Designing a minibinder against an Imm1 family immunity protein

The target is an Imm1 family immunity protein from an unclassified Pedobacter.

Target sequence: MQLDFDKWNHNVNIGKSIDLTNADFSIVLEKFNQLDQKQFTQIILGGDNDHLIVGGGKGNYVCTFSTNNNDEFYNLINKAASENEDIDLVTGGQEGTFPATIVVGEDAALKALKYYFENQKMNPDLTWEE

Starting binder, 69 residues: QFPYSYTPEERAKVVSDLQNALEALKKLGKPLSEEDKKKIIKALNEVMKNYPFAALPYRVKIKKLVKAS

Co-folded model of the target and the binder:
Amino acid sequence: MQLDFDKWNHNVNIGKSIDLTNADFSIVLEKFNQLDQKQFTQIILGGDNDHLIVGGGKGNYVCTFSTNNNDEFYNLINKAASENEDIDLVTGGQEGTFPATIVVGEDAALKALKYYFENQKMNPDLTWEE
Amino acid sequence: QFPYSYTPEERAKVVSDLQNALEALKKLGKPLSEEDKKKIIKALNEVMKNYPFAALPYRVKIKKLVKAS
């Protein structure tokens, strides 16, 4: 299992991958806490065929679970959000406008990351939508 | 693992194509067949593989329309 993170130096991504074979969750937490929608805008936890992507920072995150050789995608849902609203975020070094229903807070994003780190699955206590 | 590097021109093309598809689906006026729904979702997943954050907002919106059809 790997942890990939971006790091933007102007328009160049100098981010890296970290092998997690013998790591604990603390390194994932560190890279998650670094997310700022500027220099650090995305982390990916897992591997090529199955992974959890977390983009954004500063309290607003998009969490996407990709599985089955990237043929299936599930988004973590903010059930409290209005279906009529959009939120602007920087993810993967790119400004984007996202439906508010897929933009979650820090607590939900961390719960998703922790559960995926431990189980390599979507957190069943959270709401996901394909 | 991270092939998610693309130029501003590539991003603009992907966004424009997805926006046009979204508008076309809004104007369709007819239910989609189950075969057409599967084709649309498969095409969205292919775009997601190469352009995930450019495609994601549109994938969410297009899937909603397809499910409602």

All structures and binding effects described here are computed, and none has been measured.

Round 1 changes arginine 59 to tyrosine and lysine 63 to arginine in the binder's third helix. Arg59 rests on the target's Phe73, while Lys63 lies against target Glu130 and hydrogen-bonds to its backbone. The pair is expected to help, and this becomes the working design. Tyr59 stays on Phe73, and Arg63 forms a salt bridge with Glu130 in place of the backbone bond. Either the pairing of aromatic rings or the pairing of charges could account for the gain.

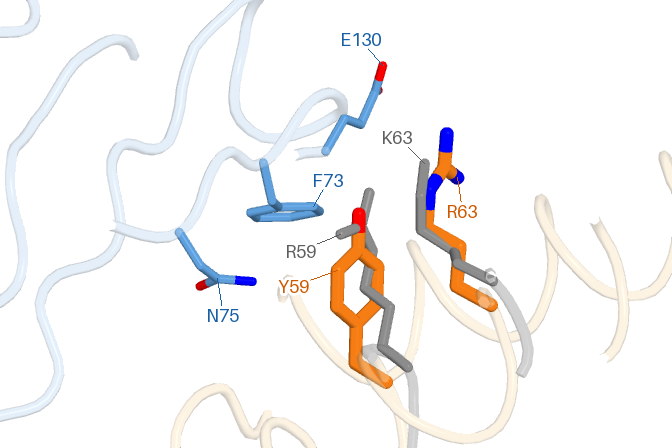
Arginine 59 to tyrosine and lysine 63 to arginine, with old side chains in gray, new ones in orange, and target Phe73, Asn75 and Glu130 in blue. In every panel, a dashed line is a polar contact in that particular model; the discussion ignores those that don't recur across predictions.

Round 2 changes arginine 11 to phenylalanine in the first helix and proline 52 to glycine in the third. Arg11 leans on target Gln94, and Pro52 grazes target Ile53. The modelled interaction gets weaker, so neither change is kept. Phe11 only brushes target Gln94 and Glu95, Gly52 has no lasting contact, and binder Lys64 loses its salt bridge to target Glu83. The ring may suit these polar neighbors poorly, or glycine may loosen the third helix.

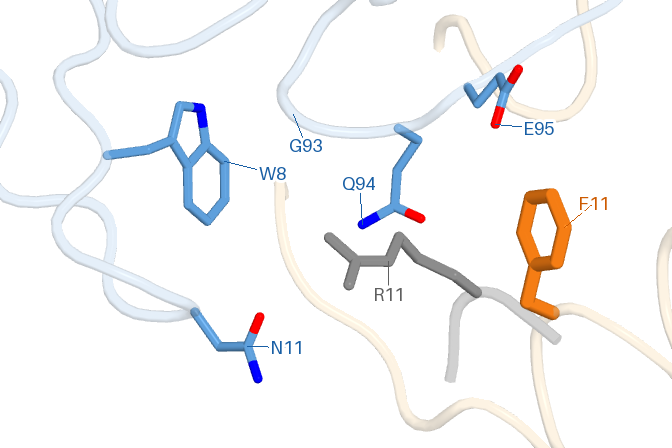
Arginine 11 to phenylalanine, with target Trp8, Gln94 and Glu95.

Round 3 changes arginine 11 to glycine, removing the side chain that lies against target Gln94. The calculation strongly favors this, and it enters the working design. Gly11 hardly reaches Gln94, while binder Phe2 gains contact with target Asp4. These contacts do not explain so large a gain, though removing bulk may let the binder settle more comfortably.

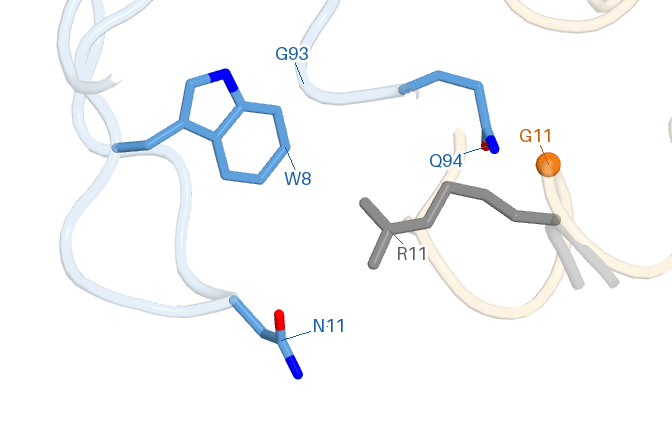
Arginine 11 to glycine, with target Trp8, Gly93 and Gln94.

Round 4 changes glycine 11 to serine, methionine 48 to tyrosine and phenylalanine 53 to leucine. Gly11 skims target Gln94, and Met48, in the second helix, meets target Phe73. Phe53, in the third, covers target Gln42, Ile53, Thr91 and Gly92. The set is expected to hurt badly and is dropped. The binder can no longer be placed reliably, so there are no new contacts to interpret and no single change to blame.

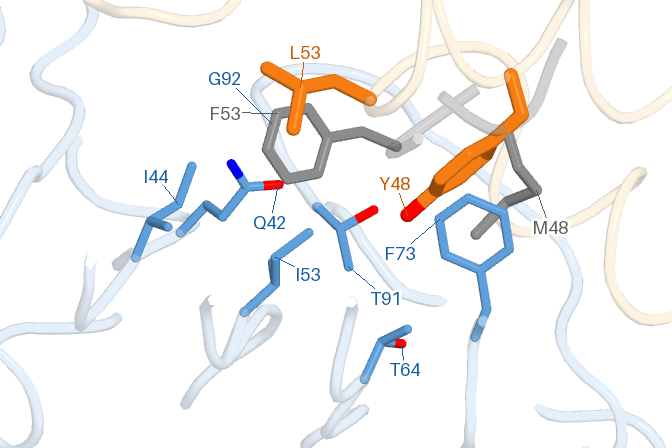
Phenylalanine 53 to leucine and methionine 48 to tyrosine, with target Gln42, Ile53 and Phe73.

Round 5 changes methionine 48 to phenylalanine and tyrosine 59 to lysine. Both old residues touch target Phe73, and Tyr59 also hydrogen-bonds to its backbone. The calculation strongly disfavors the pair, and the working design stands. No dependable bound arrangement emerges, perhaps because Phe73 is crowded by one change and loses an aromatic partner through the other.

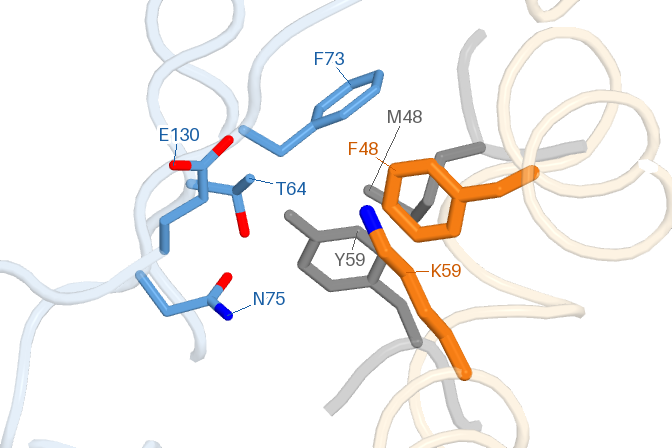
Tyrosine 59 to lysine and methionine 48 to phenylalanine, with target Thr64, Phe73 and Glu130.

Round 6 changes proline 3 to glutamate, methionine 48 to isoleucine and alanine 54 to histidine. Pro3, in the N-terminal loop, has no regular partner, Met48 touches target Phe73, and Ala54, in the third helix, touches target Gln94. The modelled interaction gets much weaker, and the set is discarded. The binder's position is now uncertain. A branched side chain at 48, extra bulk at 54 or negative charge at 3 could each contribute.

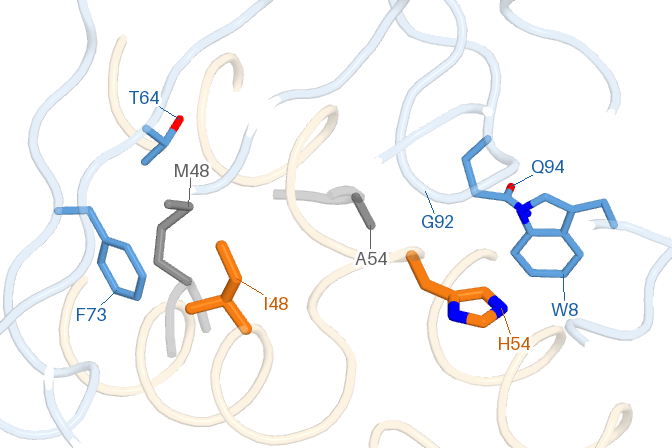
Methionine 48 to isoleucine and alanine 54 to histidine, with target Phe73, Gly92 and Gln94.

Round 7 changes proline 3 to lysine and leucine 56 to valine. Pro3 makes no lasting contact, while Leu56, in the third helix, sits against target Val62, Phe98 and Ile102. Favored by the calculation, both join the working design. Lys3 forms a backbone hydrogen bond and a salt bridge with target Asp4, and lies along target Ile44, Gly47 and His51. Val56 meets target Thr64 and Phe98. Lysine offers a positive charge and a backbone NH that proline lacks, a plausible advantage, although this round cannot separate the two changes.

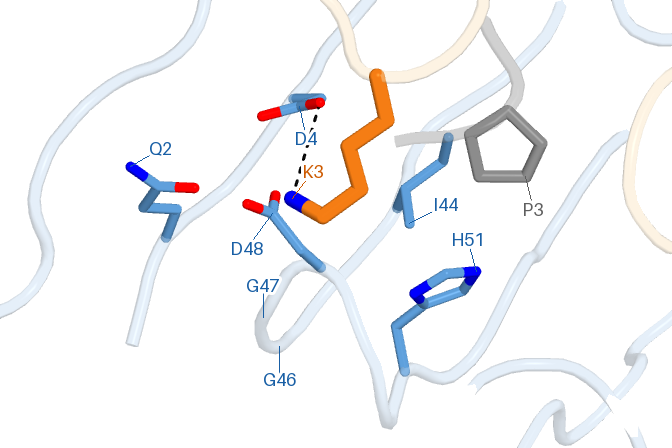
Proline 3 to lysine, with the old binder laid onto the new pose beside target Asp4, Ile44 and His51.

Round 8 changes phenylalanine 2 to methionine, lysine 3 to glutamate and phenylalanine 53 to isoleucine. Phe2 touches target Asp4, Phe5, Asp6, Gln42 and Ile44, and Lys3 pairs with Asp4. Phe53 covers target Gln42, Ile44, Ile53 and Gly92. Together they are expected to hurt greatly, and none is kept. Met2 shifts toward target Gly46 and Gly47, Glu3 retains only the backbone bond, and the new isoleucine misses both target isoleucines. Repulsion between Glu3 and Asp4 and poorer hydrophobic packing are both plausible causes.

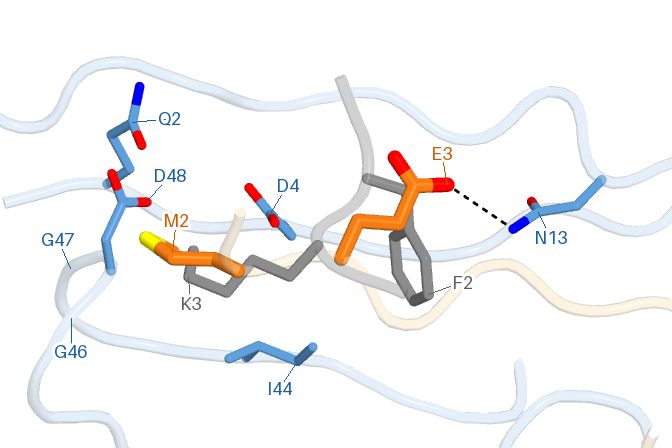
Phenylalanine 2 to methionine and lysine 3 to glutamate, with the old binder laid onto the new pose beside target Gln2, Asp4 and Ile44.

Round 9 changes proline 8 to isoleucine and proline 57 to valine. Pro8, in the first helix, rests on target Trp8 and Asn11, and Pro57, in the third, on target Thr97 and Phe98. The modelled interaction weakens sharply, so both prolines stay. Ile8 keeps its neighbors and adds a backbone hydrogen bond with Asn11, but Val57 reaches only Phe98. Binder Lys3 loses its backbone bond to target Asp4, and binder Phe2 leaves target Gln42 and Ile44. The loop seems to rearrange at a cost its new contacts do not repay.

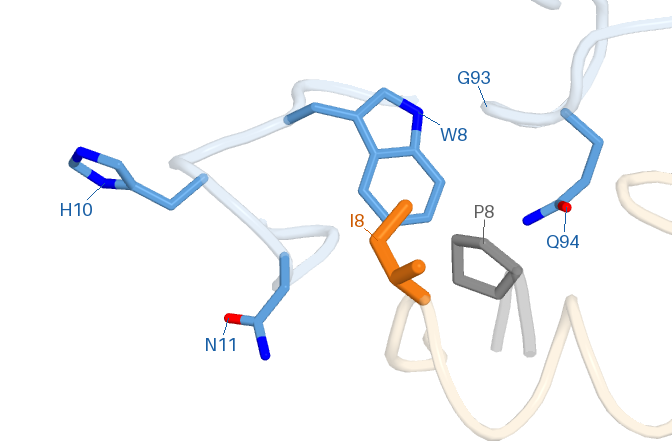
Proline 8 to isoleucine, with target Trp8, His10 and Asn11.

Round 10 changes tyrosine 4 to phenylalanine, phenylalanine 53 to methionine and arginine 63 to tyrosine. Tyr4, in the loop, touches target Ile44 and hydrogen-bonds to target His51. Phe53 covers the patch around target Ile53, and Arg63 pairs with target Glu130. This combination is heavily disfavored by the calculation and is set aside. All three new residues still touch the target, but Phe4 has no hydroxyl for His51 and Tyr63 no charge for Glu130. Packing alone apparently cannot replace those polar bonds.

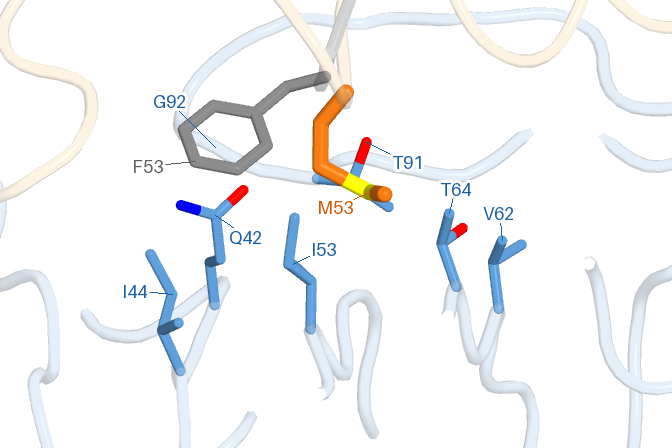
Phenylalanine 53 to methionine, with target Gln42, Ile44, Ile53 and Thr91.

Round 11 changes methionine 48 to glutamate, at the contact with target Phe73. This is expected to hurt severely, and Met48 remains. No trustworthy placement of the binder is found. Here the change stands alone, and the likely problem is a charge pressed against a ring that prefers a nonpolar neighbor.

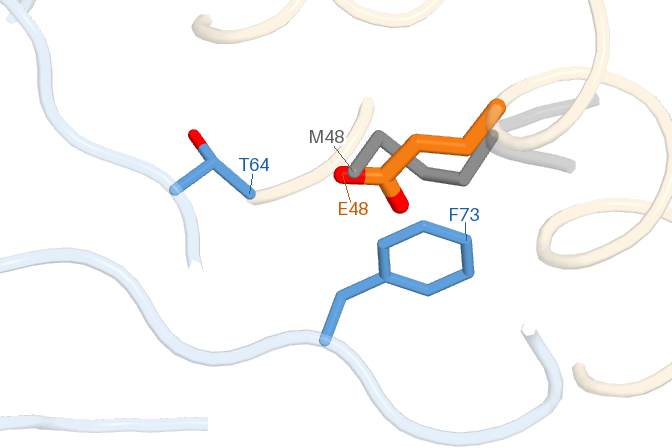
Methionine 48 to glutamate, with target Thr64 and Phe73.

Round 12 changes alanine 12 to glutamine and valine 56 to isoleucine. Ala12, in the first helix, grazes target Gln94, and Val56 touches target Thr64 and Phe98. The modelled interaction is about the same, and the working design is left as it is. Gln12 merely brushes target Gln94 and Glu95, while Ile56 keeps valine's partners, suggesting room for a slightly larger branched side chain.

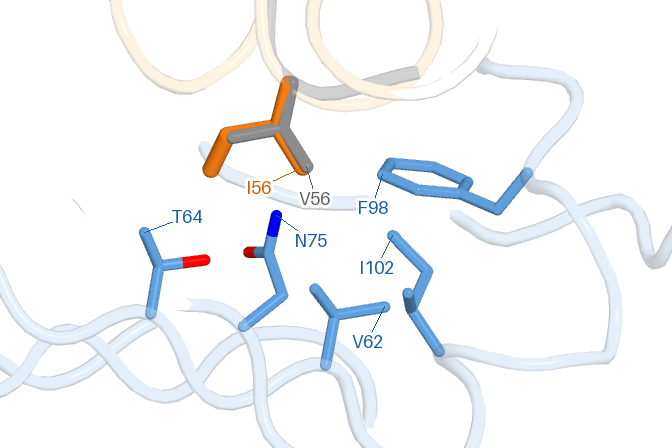
Valine 56 to isoleucine, with target Val62, Thr64 and Phe98.

Round 13 changes valine 56 to alanine and tyrosine 59 to arginine. Val56 lies against target Thr64 and Phe98, and Tyr59 against target Phe73 and Glu130. The calculation disfavors the pair by a wide margin, and it is dropped. Ala56 scarcely reaches Phe98, and Arg59 keeps the hydrogen bond to the Phe73 backbone but loses the packing. The third helix probably covers too little of the target.

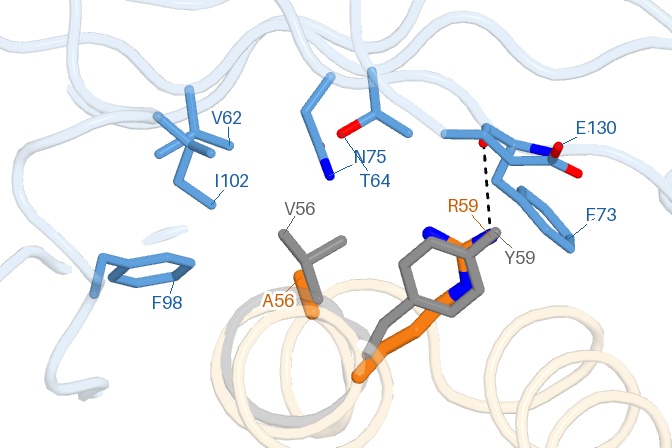
Tyrosine 59 to arginine and valine 56 to alanine, with target Thr64, Phe73, Phe98 and Glu130.

Round 14 changes lysine 3 to alanine. Lys3 bonds to target Asp4 and runs along target Ile44, Gly47 and His51. The change is expected to hurt, so lysine stays. Ala3 has no persistent contact, and binder Phe2 loses some of its packing. Since alanine also has a backbone NH, the lysine side chain itself seems to matter, through its charge, its length or both.

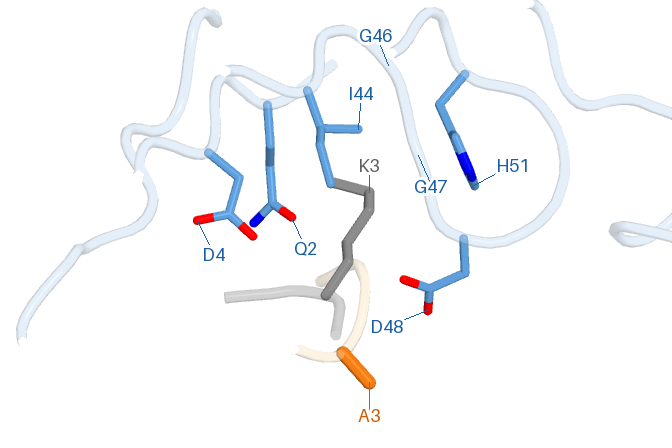
Lysine 3 to alanine, with target Asp4, Ile44, Gly47 and His51.

Round 15 changes proline 8 to glycine, alanine 12 to leucine and lysine 61 to tyrosine. Pro8 meets target Trp8 and Asn11, and Ala12 skims target Gln94. Lys61, in the third helix, touches target Pro99 and forms a salt bridge with target Asp86. The modelled interaction becomes far weaker, and nothing is carried forward. The complex is too uncertain to read, but a lost charge pair or a floppier first helix could be responsible.

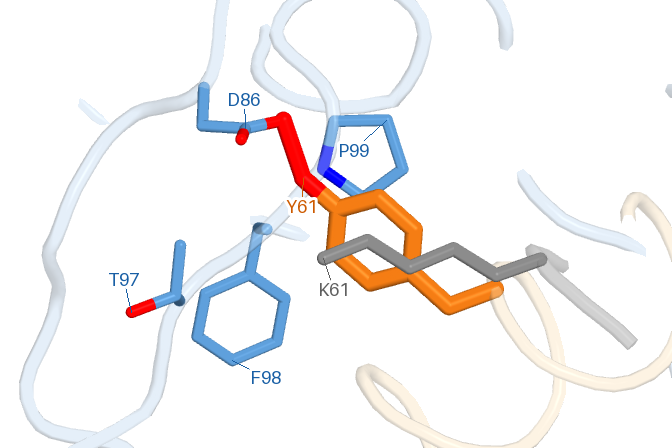
Lysine 61 to tyrosine, with target Asp86, Thr97 and Pro99.

Round 16 changes methionine 48 to lysine, again beside target Phe73. It is strongly disfavored by the calculation and is not adopted. The binder has no well-defined position on the target. With both signs of charge faring poorly, this site probably needs nonpolar character.

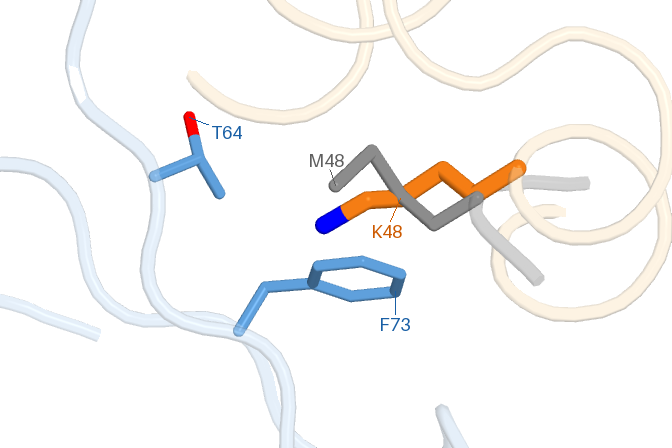
Methionine 48 to lysine, with target Thr64 and Phe73.

Round 17 changes phenylalanine 2 to leucine, serine 5 to asparagine and serine 69 to asparagine. Phe2 touches target Asp4, Phe5, Asp6, Gln42 and Ile44, while the serines, in loops at opposite ends of the binder, have no regular partners. The modelled interaction gets stronger, and all three enter the working design. Leu2 lies against target Asp4, Gly15 and Lys16, Asn5 grazes target Asn13, and binder Asn69 stays free. Binder Lys3 and Lys61 gain hydrogen bonds to the backbones of target Gly46 and Thr97, respectively. The N-terminal loop may sit better, but no one change can take the credit.

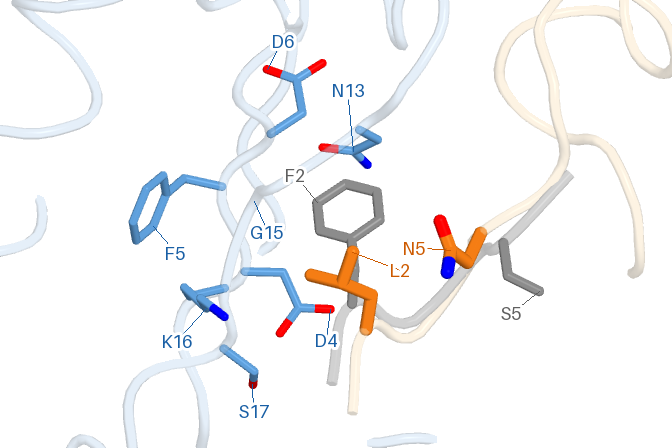
Phenylalanine 2 to leucine and serine 5 to asparagine, with target Asp4, Asn13, Gly15 and Lys16.

Round 18 changes phenylalanine 53 to methionine on its own. The ring covers target Gln42, Ile44, Ile53 and Gly92. The change is expected neither to help nor to hurt appreciably, and Phe53 is retained. Met53 touches target Ile53, Val62, Thr64 and Thr91, apparently trading one set of packing contacts for another. This suggests that the loss in round 10 owes more to position 4 or 63, although the surrounding sequence differs.

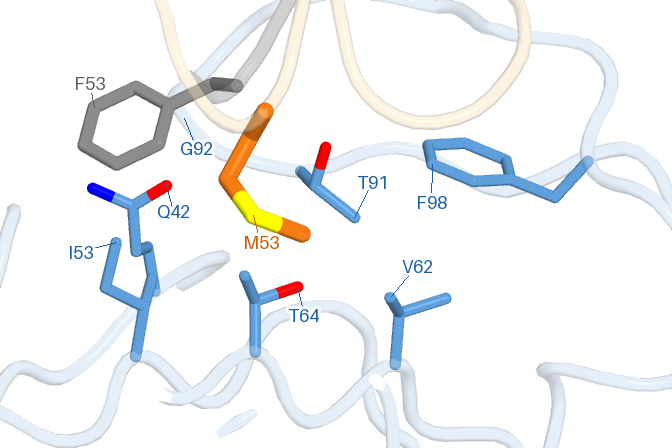
Phenylalanine 53 to methionine, with target Ile53, Val62, Thr64 and Thr91.

Round 19 changes tyrosine 4 to glutamine and lysine 49 to leucine. Tyr4 touches target Ile44 and hydrogen-bonds to target His51. Lys49, in the second helix, bonds to the backbone of target Asn69, touches target Asn70 and forms a salt bridge with target Asp71. The calculation strongly disfavors the pair, and both are discarded. No reliable complex results. Glutamine lacks the ring and leucine the charge, and either loss could be the cause.

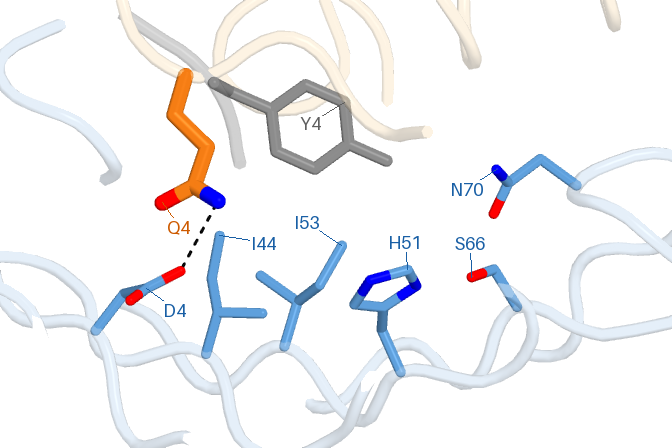
Tyrosine 4 to glutamine, with target Asp4, Ile44 and His51.

The best design overall carries the changes from rounds 1, 3, 7 and 17. Its modelled interaction is far stronger than that of the starting binder, and its interface is predicted with confidence.

Final binder: QLKYNYTPEEGAKVVSDLQNALEALKKLGKPLSEEDKKKIIKALNEVMKNYPFAAVPYYVKIRKLVKAN

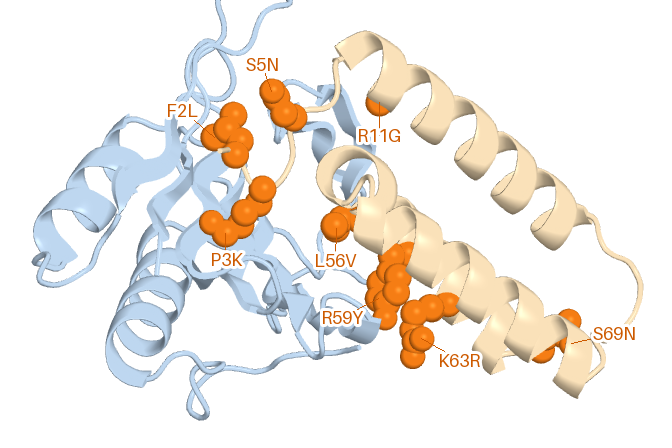
The final complex, with the target in pale blue, the binder in pale orange and side chains that differ from the start as orange spheres.

In the binder's N-terminal loop, the predictions favor lysine at position 3 to pair with target Asp4, and keep tyrosine at 4 against target Ile44 and His51. Leucine at 2 and asparagine at 5 are favored as part of a group. In the first helix, glycine at 11 is preferred to bulky arginine or phenylalanine near target Gln94.

At the center of the interface, they favor nonpolar packing: methionine at 48 and tyrosine at 59 around target Phe73, phenylalanine or methionine at 53 over target Ile53, and valine or isoleucine at 56 against target Phe98. Around this center, the binder's positive Lys49, Lys61, Arg63 and Lys64 meet the target's acidic Asp71, Asp86, Glu130 and Glu83, respectively.

The clearest predicted penalties come from putting a charge at 48 or trimming Lys3 to alanine. Replacing the prolines at 8 and 57, putting rings or a branched side chain at 48, shrinking 56 to alanine, and giving up the polar bonds at 4, 49, 61 or 63 also look worth avoiding, though that evidence comes only from combined changes.